Biochemist: How does a small protein grip an exposed strand edge, where backbone groups need hydrogen bond partners and the neighboring aromatic side chains need cover from water? That is the problem posed by this SCP domain-containing protein from Clupeocephala, and our starting point is a 72-residue minibinder.

Target: ETDSSQMRRDKEEALHGAPPLTYNSKMCSEAQKWADECLRIHTLGHSETKDGENVFFKSGSPSVSITGKDAVDAWYSEIKDYNFKKPGFKSGTGHFTQVVWKESKELGLGMATDGRMAFVVGQYRPPGNFSNPGQFEANVLPKSKFM

Starting binder: MRRGRGVVRVESPDGTPPYDLTVVIDENGNVVERTLTLAIGPRRSRPVDLDSPRVRRLREEAERLAEAEARR

This is the structural model for those sequences.
């Protein structure tokens, strides 16, 4: 948890009425294994986890600089496209809705890099982004104006 | 010439996830940084092979657009 992504996530979740996530060391180990695999095969994709999963790739020339905050900021930035007056899944907003999903309690983060390519994997338990009626309304709350 | 930064989002209709590409130009007009970021959807999104010719072509076009933006 020693990077700034925990602090950023906790701050943004509080604005959406969600309690802070707790790191789970086994989930971090599993997220790390997947990040390592993505780096090994140069492929950004989802694992077979049953947890919720956000994935992020960054490359840089001449080199890459990466933090967990980079990934969480990118995922959260999809809030700009989310319509709170029409809650539900929408392409291009699913990372944000998972980041703020109220019922998710635990987080595993993994990060792999070779200095030019970097992959970040975030796994969330219980998983979010269920489209059953009422789920998005209950779990993706609008920003609080009192925070 | 001043230091410039361009950011372009590239979206693909064939299920390839969107890319954000950043180019930074120094005061001499040299590209000093290229950063590609990519996030795919949370479920059942197709994997993106970062070495594929299709990704290479999309990256090259996005770089040209981001460089043009950085020079504006």
């Amino acid at each position: 948890e020693t990077d700034s992504s925990q602090m950023r996530r906790d701050k943004e979740e509080a604005l959406h009425g969600a309690p802070p996530l707790t790191y789970n060391s086994k989930m971090c180990s599993e997220a790390q294994k997947w990040a390592d695999e993505c780096l090994r095969i140069h492929t950004l994709g989802h694992s077979e986890t049953k947890d919720g999963e956000n994935v992020f790739f960054k490359s840089g020339s001449p080199s890459v600089s990466i933090t967990g905050k980079d990934a969480v900021d990118a995922w959260y930035s999809e809030i700009k496209d989310y319509n709170f007056k029409k809650p539900g899944f929408k392409s291009g907003t699913g990372h944000f809705t998972q980041v703020v999903w109220k019922e998710s309690k635990e987080l595993g983060l993994g990060m792999a890099t070779d200095g030019r390519m970097a992959f970040v994997v975030g796994q969330y338990r219980p998983p979010g982004n269920f489209s059953n009626p009422g789920q998005f309304e209950a779990n993706v709350l609008p920003k609080s104006k009192f925070m | 010439m001043r230091r410039g930064r361009g950011v372009v989002r590239v979206e693909s209709p064939d299920g390839t996830p969107p890319y954000d590409l950043t180019v930074v130009i120094d005061e001499n007009g040299n590209v000093v940084e290229r950063t590609l970021t990519l996030a795919i959807g949370p479920r059942r999104s197709r994997p993106v092979d970062l070495d594929s010719p299709r990704v290479r072509r999309l990256r090259e076009e996005a770089e040209r657009l981001a460089e043009a933006e950085a020079r504006r």

Structural biologist: Every structure and effect we discuss is computed rather than measured. The binder's third strand pairs with the target's edge around Phe57 and Ser59. The following binder loop runs past the target's His42, Leu44 and His46, and binder Leu50 rests against target Phe57 and Phe119. Each mutant is compared with the template, the best design up to that point.

Biochemist: What does L36M do in that third strand?

Structural biologist: It is predicted to improve binding, and becomes the template. Like leucine, Met36 lies against the target's Phe57 and pairs with the backbone of Ser59. The flexible methionine may fit the ring better, but the contacts show no difference.

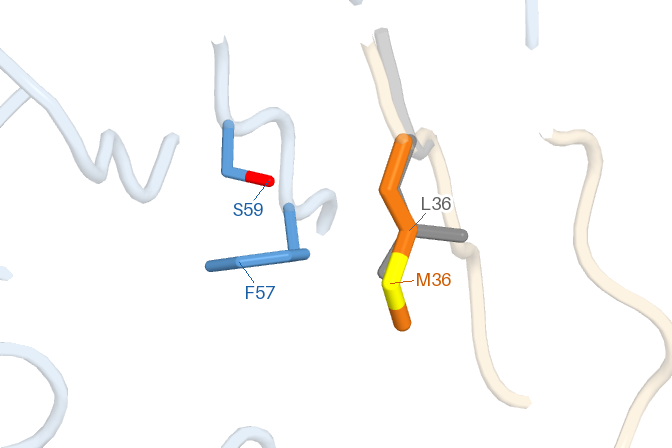
L36M beside target Phe57 and Ser59, with the old side chain gray, the new one orange and target residues blue. These views use one predicted model apiece and draw its polar contacts as dashes; the text follows the consensus of the predictions, so the two can differ.

Biochemist: And I40P/G41N in the loop?

Structural biologist: That mutant is predicted to bind far more weakly, so we leave it. Ile40 lies against the target's Leu44, Gly45, His46 and Val55, whereas Pro40 sits on Gly94 and His95. Asn41 loses glycine's backbone hydrogen bond to target His46. The binder also slides along the edge, with its Arg34 now pairing with target Ser59 instead of Ser61.

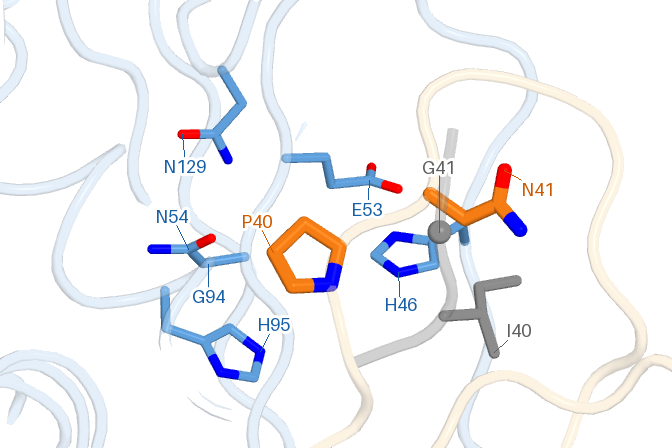
I40P/G41N near target His46, Gly94 and His95, with the old binder laid onto the new pose.

Biochemist: What about V32W/P42S/R43A?

Structural biologist: It is much less likely to bind, by the model, and has no reliable placement. In the template, Val32 grazes the target's Ser61 and Pro62, Pro42 rests on Phe89, and Arg43 brushes His46. Added bulk or a looser loop could be responsible, but the substitutions can't be separated.

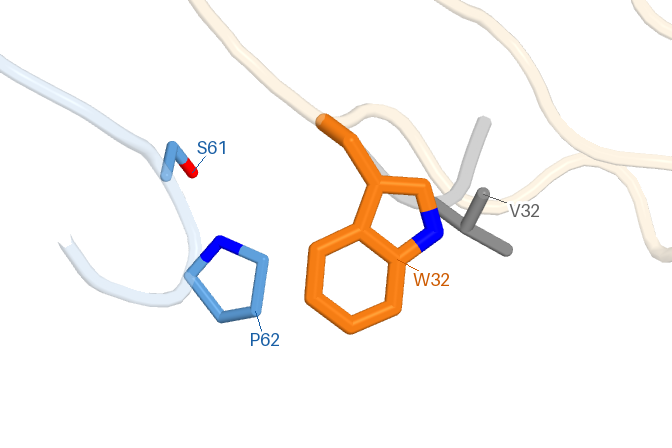
V32W near target Ser61 and Pro62, with the mutant laid onto the template's pose.

Biochemist: Suppose we try A39D/I40P/G41N?

Structural biologist: The combination is predicted to be helpful, and all three go forward. The strand slides as before, and Pro40 again meets the target's Gly94 and His95. Where Ala39 made only glancing contacts, the backbone of Asp39 hydrogen bonds to target His46. Binder Arg9 also escapes the like charge of target Lys80. Since A39D alone distinguishes this from I40P/G41N, aspartate makes the difference in this setting, perhaps by stabilizing the rearranged loop.

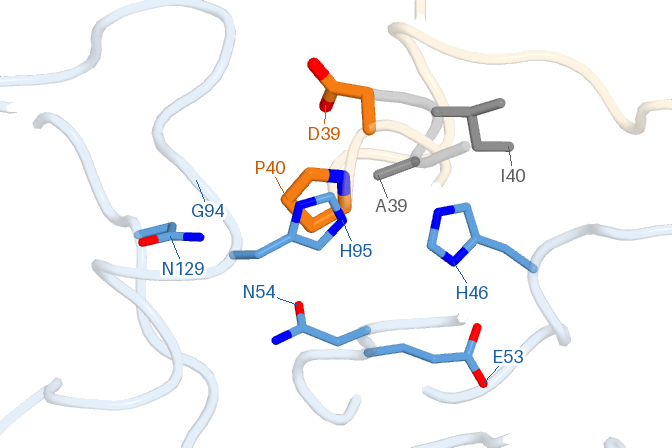
I40P and A39D near target His46, Gly94 and His95, with the old binder laid onto the new pose.

Biochemist: How does R34K/S45A fare?

Structural biologist: It is predicted to impair binding severely. Lys34 keeps the backbone pairing with target Ser59, while Ala45 loses a faint touch on His46. Elsewhere, binder Pro42, Arg44 and Asp51 lose their packing, although Asp39 gains hydrogen bonds. That reshuffling doesn't clearly explain so large a loss, and the template stands.

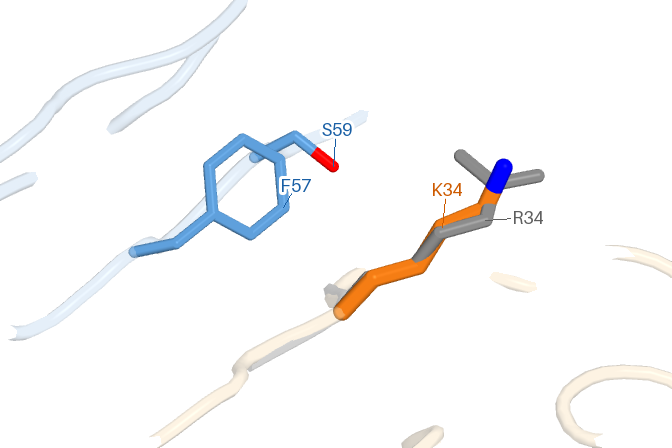
R34K beside target Phe57 and Ser59.

Biochemist: What happens with L38S/P47D?

Structural biologist: Predicted binding is far weaker, with no dependable pose. Since the strand slid, binder Leu38 has covered the target's Leu44, Gly45 and Val55, the patch Ile40 once occupied. A small polar serine would probably leave it bare, though replacing Pro47, which skims target Thr43, could also loosen the loop.

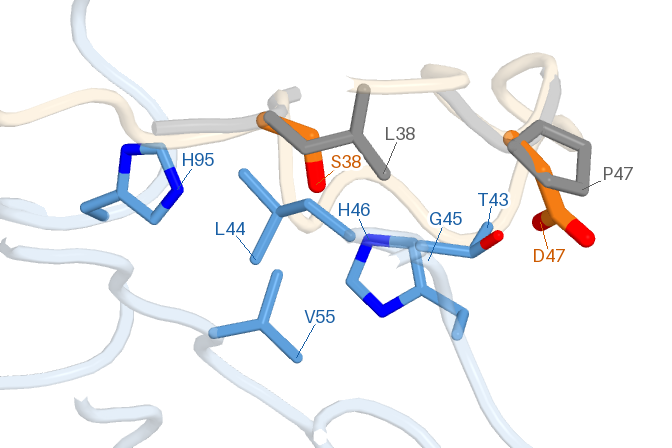
L38S/P47D near target Thr43, Leu44, Val55 and His95.

Biochemist: And E60A, in the binder's helix?

Structural biologist: That is predicted to be harmless, with no real gain, so it isn't kept. Neither glutamate nor alanine makes a lasting contact with the target.

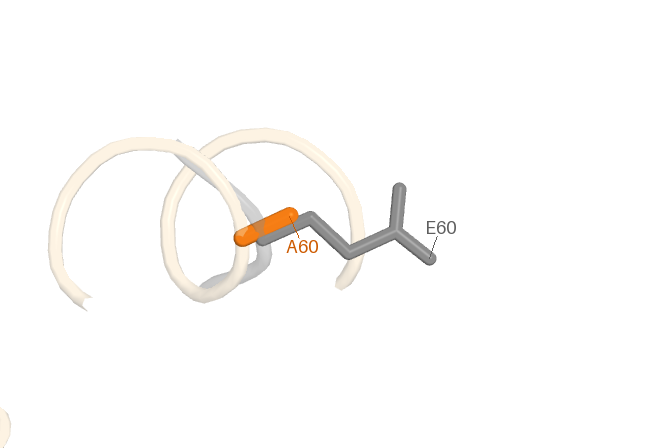
E60A, with no target residue close enough to be drawn.

Biochemist: Back in the loop, what does P42I do?

Structural biologist: Predicted binding is about the same, and the template stays. Ile42 only brushes target His46, where proline sat snugly, and binder Arg44 leaves target Phe89. Binder Asn41 picks up Phe89 and a hydrogen bond to target Asn129, which may compensate.

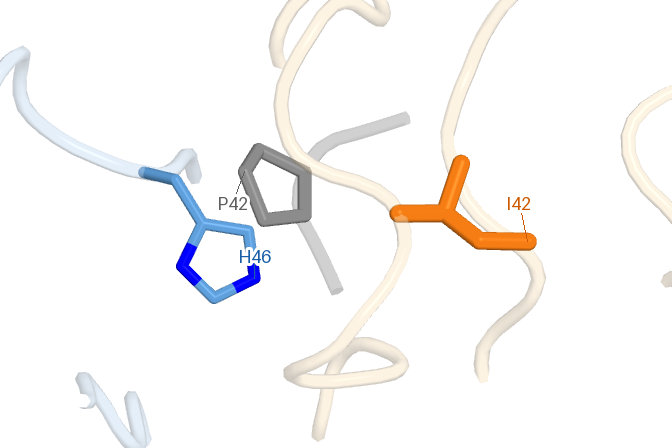
P42I beside target His46.

Biochemist: What comes of P13E/D49P?

Structural biologist: This mutant is predicted to bind more tightly and becomes the template. Position 13 stays off the target, and Pro49, like aspartate, only grazes its His42 and Thr43. Elsewhere, binder Arg9 and Asp39 gain hydrogen bonds to target Ser91, and Pro47 settles on Thr43, while Pro42, Arg44 and Asp51 lose packing. Pro49 may stiffen the loop, but neither substitution is tested alone.

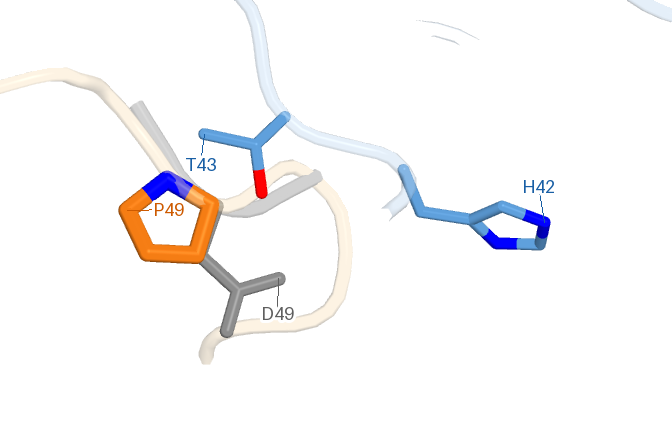
D49P beside target His42 and Thr43.

Biochemist: How about L58V/E60A in the helix?

Structural biologist: The pair is more likely to bind, by the model, and both are carried forward. Neither position holds a steady target contact before or after, so contacts offer no explanation. E60A alone was neutral on an earlier template, which suggests Val58 or the combination acts through the binder's own fold.

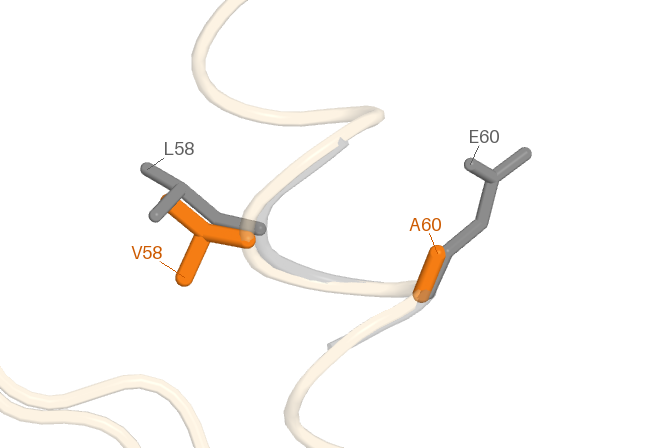
L58V/E60A, with no target residue close enough to be drawn.

Biochemist: What is the effect of R34K/P40G/L50A?

Structural biologist: It is predicted to be very harmful, leaving no trustworthy pose. Alanine could hardly replace Leu50 against the target's His42, Phe57 and Phe119, and glycine would give up the rigid ring resting on Gly94 and His95. R34K also appeared in another poor mutant, so the blame is uncertain.

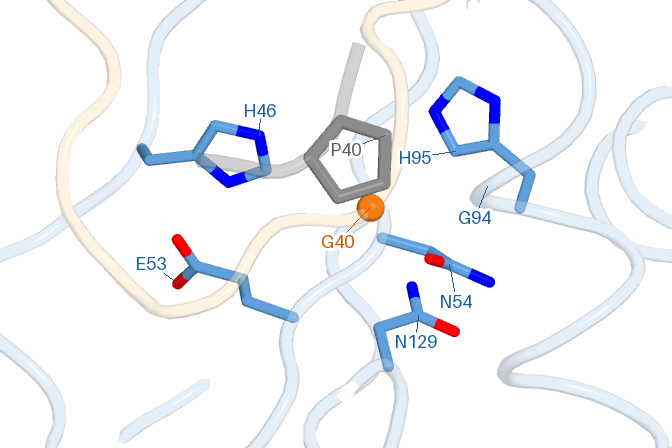
P40G near target His46, Gly94 and His95.

Biochemist: And E33R/D39S?

Structural biologist: Binding is predicted to weaken sharply. Binder Glu33 forms a salt bridge with target Lys58; arginine still lies against that lysine, but brings a like charge. Ser39 keeps the backbone bond to target His46 and loses the bond to Ser91. Either loss could matter, and we keep both acids.

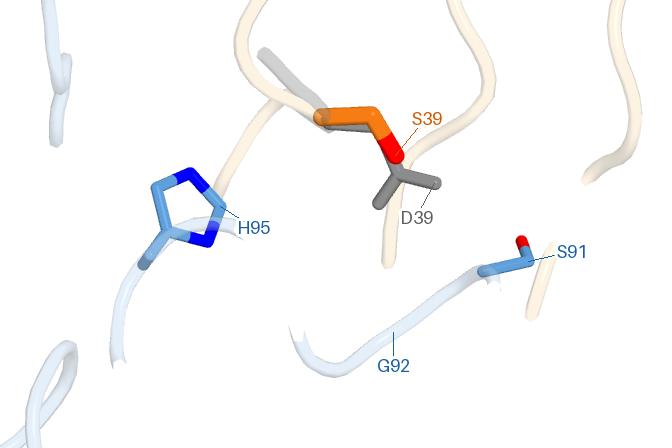
D39S near target Ser91, Gly92 and His95.

Biochemist: What does the charge reversal D51K do?

Structural biologist: It is predicted to be essentially neutral, and isn't adopted. Lys51 leans on target His42, which aspartate only skims, but the extra contact brings no evident benefit.

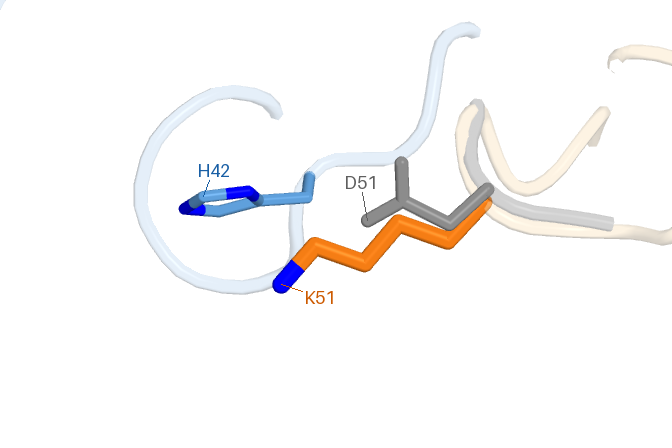
D51K beside target His42.

Biochemist: What about larger side chains, with P40Y/V48M?

Structural biologist: That mutant is far less likely to bind, by the model. Tyr40 reaches the target's Gly52, Glu53 and Asn129 and keeps Gly94, but leaves His95. Met48 preserves the backbone pairing with target Leu44, while binder Met36 loses its packing on that leucine. The added bulk may disturb the fit.

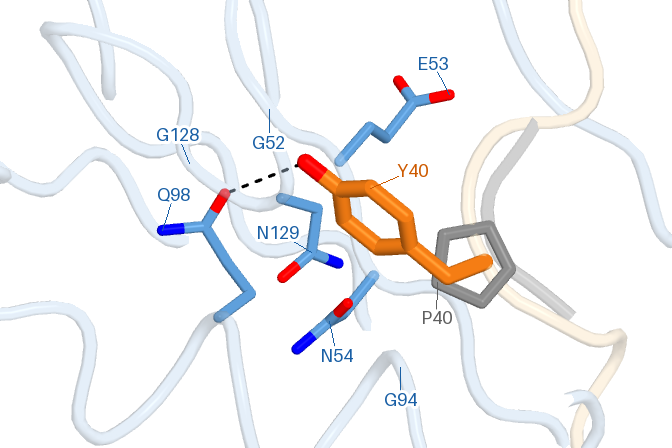
P40Y among target Gly52, Glu53, Gly94 and Asn129.

Biochemist: How does D39N compare?

Structural biologist: It is predicted to impair binding greatly. Asn39 retains both hydrogen bonds, to the target's His46 and Ser91, but binder Arg9 loses its own bond to Ser91. The two side chains are nearly the same shape, so I infer that the negative charge matters, possibly by positioning Arg9. Aspartate stays.

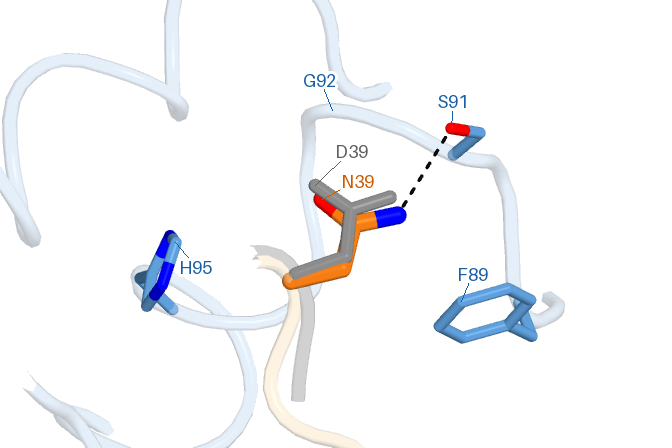
D39N near target Phe89, Ser91, Gly92 and His95.

Biochemist: And the aromatic pair L38Y/L50F?

Structural biologist: A large loss of binding is predicted, and no convincing pose emerges. Leu38 fits against the target's Leu44 and Val55, and Leu50 against Phe57 and Phe119. Rigid rings may be too bulky for one or both places, so the leucines remain.

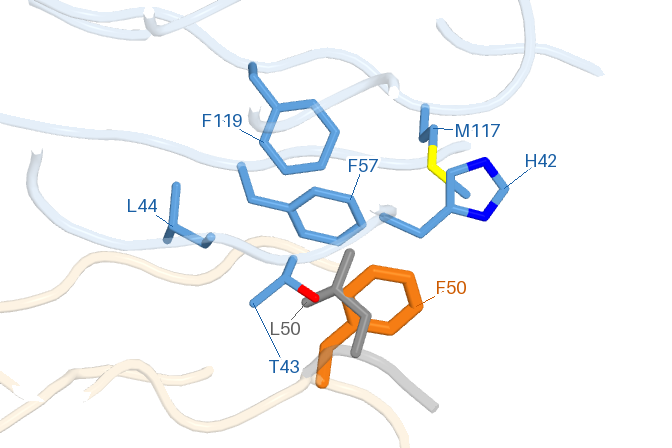
L50F near target His42, Phe57, Met117 and Phe119.

Biochemist: What happens with R9Q/L38V?

Structural biologist: It is predicted to bind more weakly. Gln9 loses the hydrogen bond to target Ser91, as does binder Asp39. The shorter Val38 keeps target Leu44 and its backbone bond to His95, but no longer reaches Gly45 or Val55. Both the polar network and the packing thin out, so either substitution could be responsible.

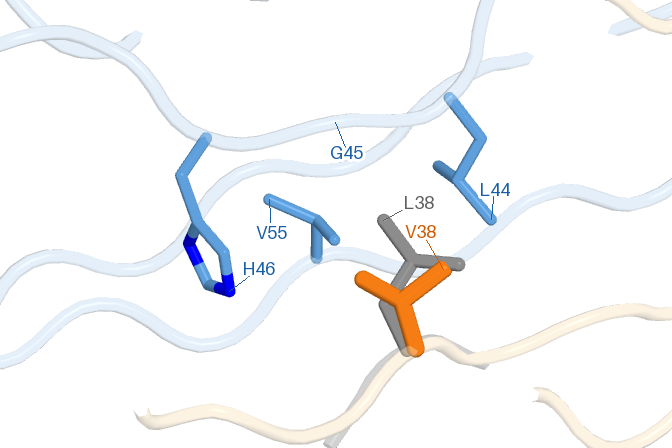
L38V near target Leu44, Gly45 and Val55.

Biochemist: And T35D/D39P?

Structural biologist: This pair is predicted to be strongly harmful. Thr35 lies against the target's Phe56 and Lys58, while aspartate, generally a poor strand former, keeps only Phe56. Pro39 retains the backbone bond to target His46, but both it and binder Arg9 lose Ser91. The backbone pairing of binder Val32 with target Ser61 goes too.

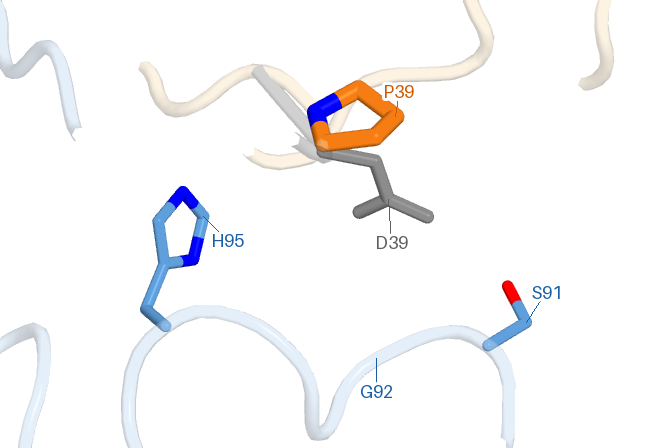
D39P near target Ser91, Gly92 and His95.

Biochemist: Which design comes out best overall?

Structural biologist: The one carrying P13E/L36M/A39D/I40P/G41N/D49P/L58V/E60A. It is predicted to bind far better than the start, with a confidently modelled interface.

Final binder: MRRGRGVVRVESEDGTPPYDLTVVIDENGNVVERTMTLDPNPRRSRPVPLDSPRVRRVRAEAERLAEAEARR

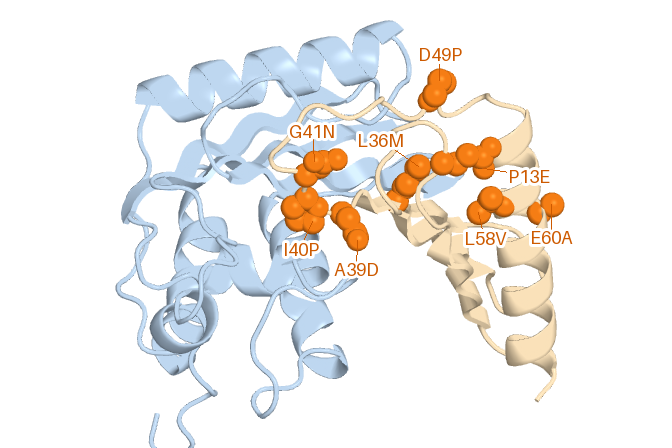
The final complex, with the target pale blue, the binder pale orange and side chains that differ from the start as orange spheres.

Biochemist: So what does this target want from a binder?

Structural biologist: The predictions favor a strand whose positions 32, 34 and 36 pair with the backbone of the target's Ser61, Ser59 and Phe57, followed by a loop whose positions 48 and 50 pair with its Leu44 and His42. They favor Met36 over target Phe57, Leu38 on Leu44 and Val55, and Leu50 against Phe57 and Phe119. Among the binder's polar residues, Asp39 has the clearest support, sharing target Ser91 with Arg9, while Glu33 complements target Lys58 and Thr35 rests on Phe56. A compact Pro40 suits target Gly94 and His95, provided Asp39 accompanies it.

Binder positions 42, 51 and 60 tolerate the substitutions tried singly. The predictions argue against removing the charge at 39 and, less directly because those substitutions come in groups, against a positive charge at 33 or side chains much smaller or bulkier at 38, 40 and 50.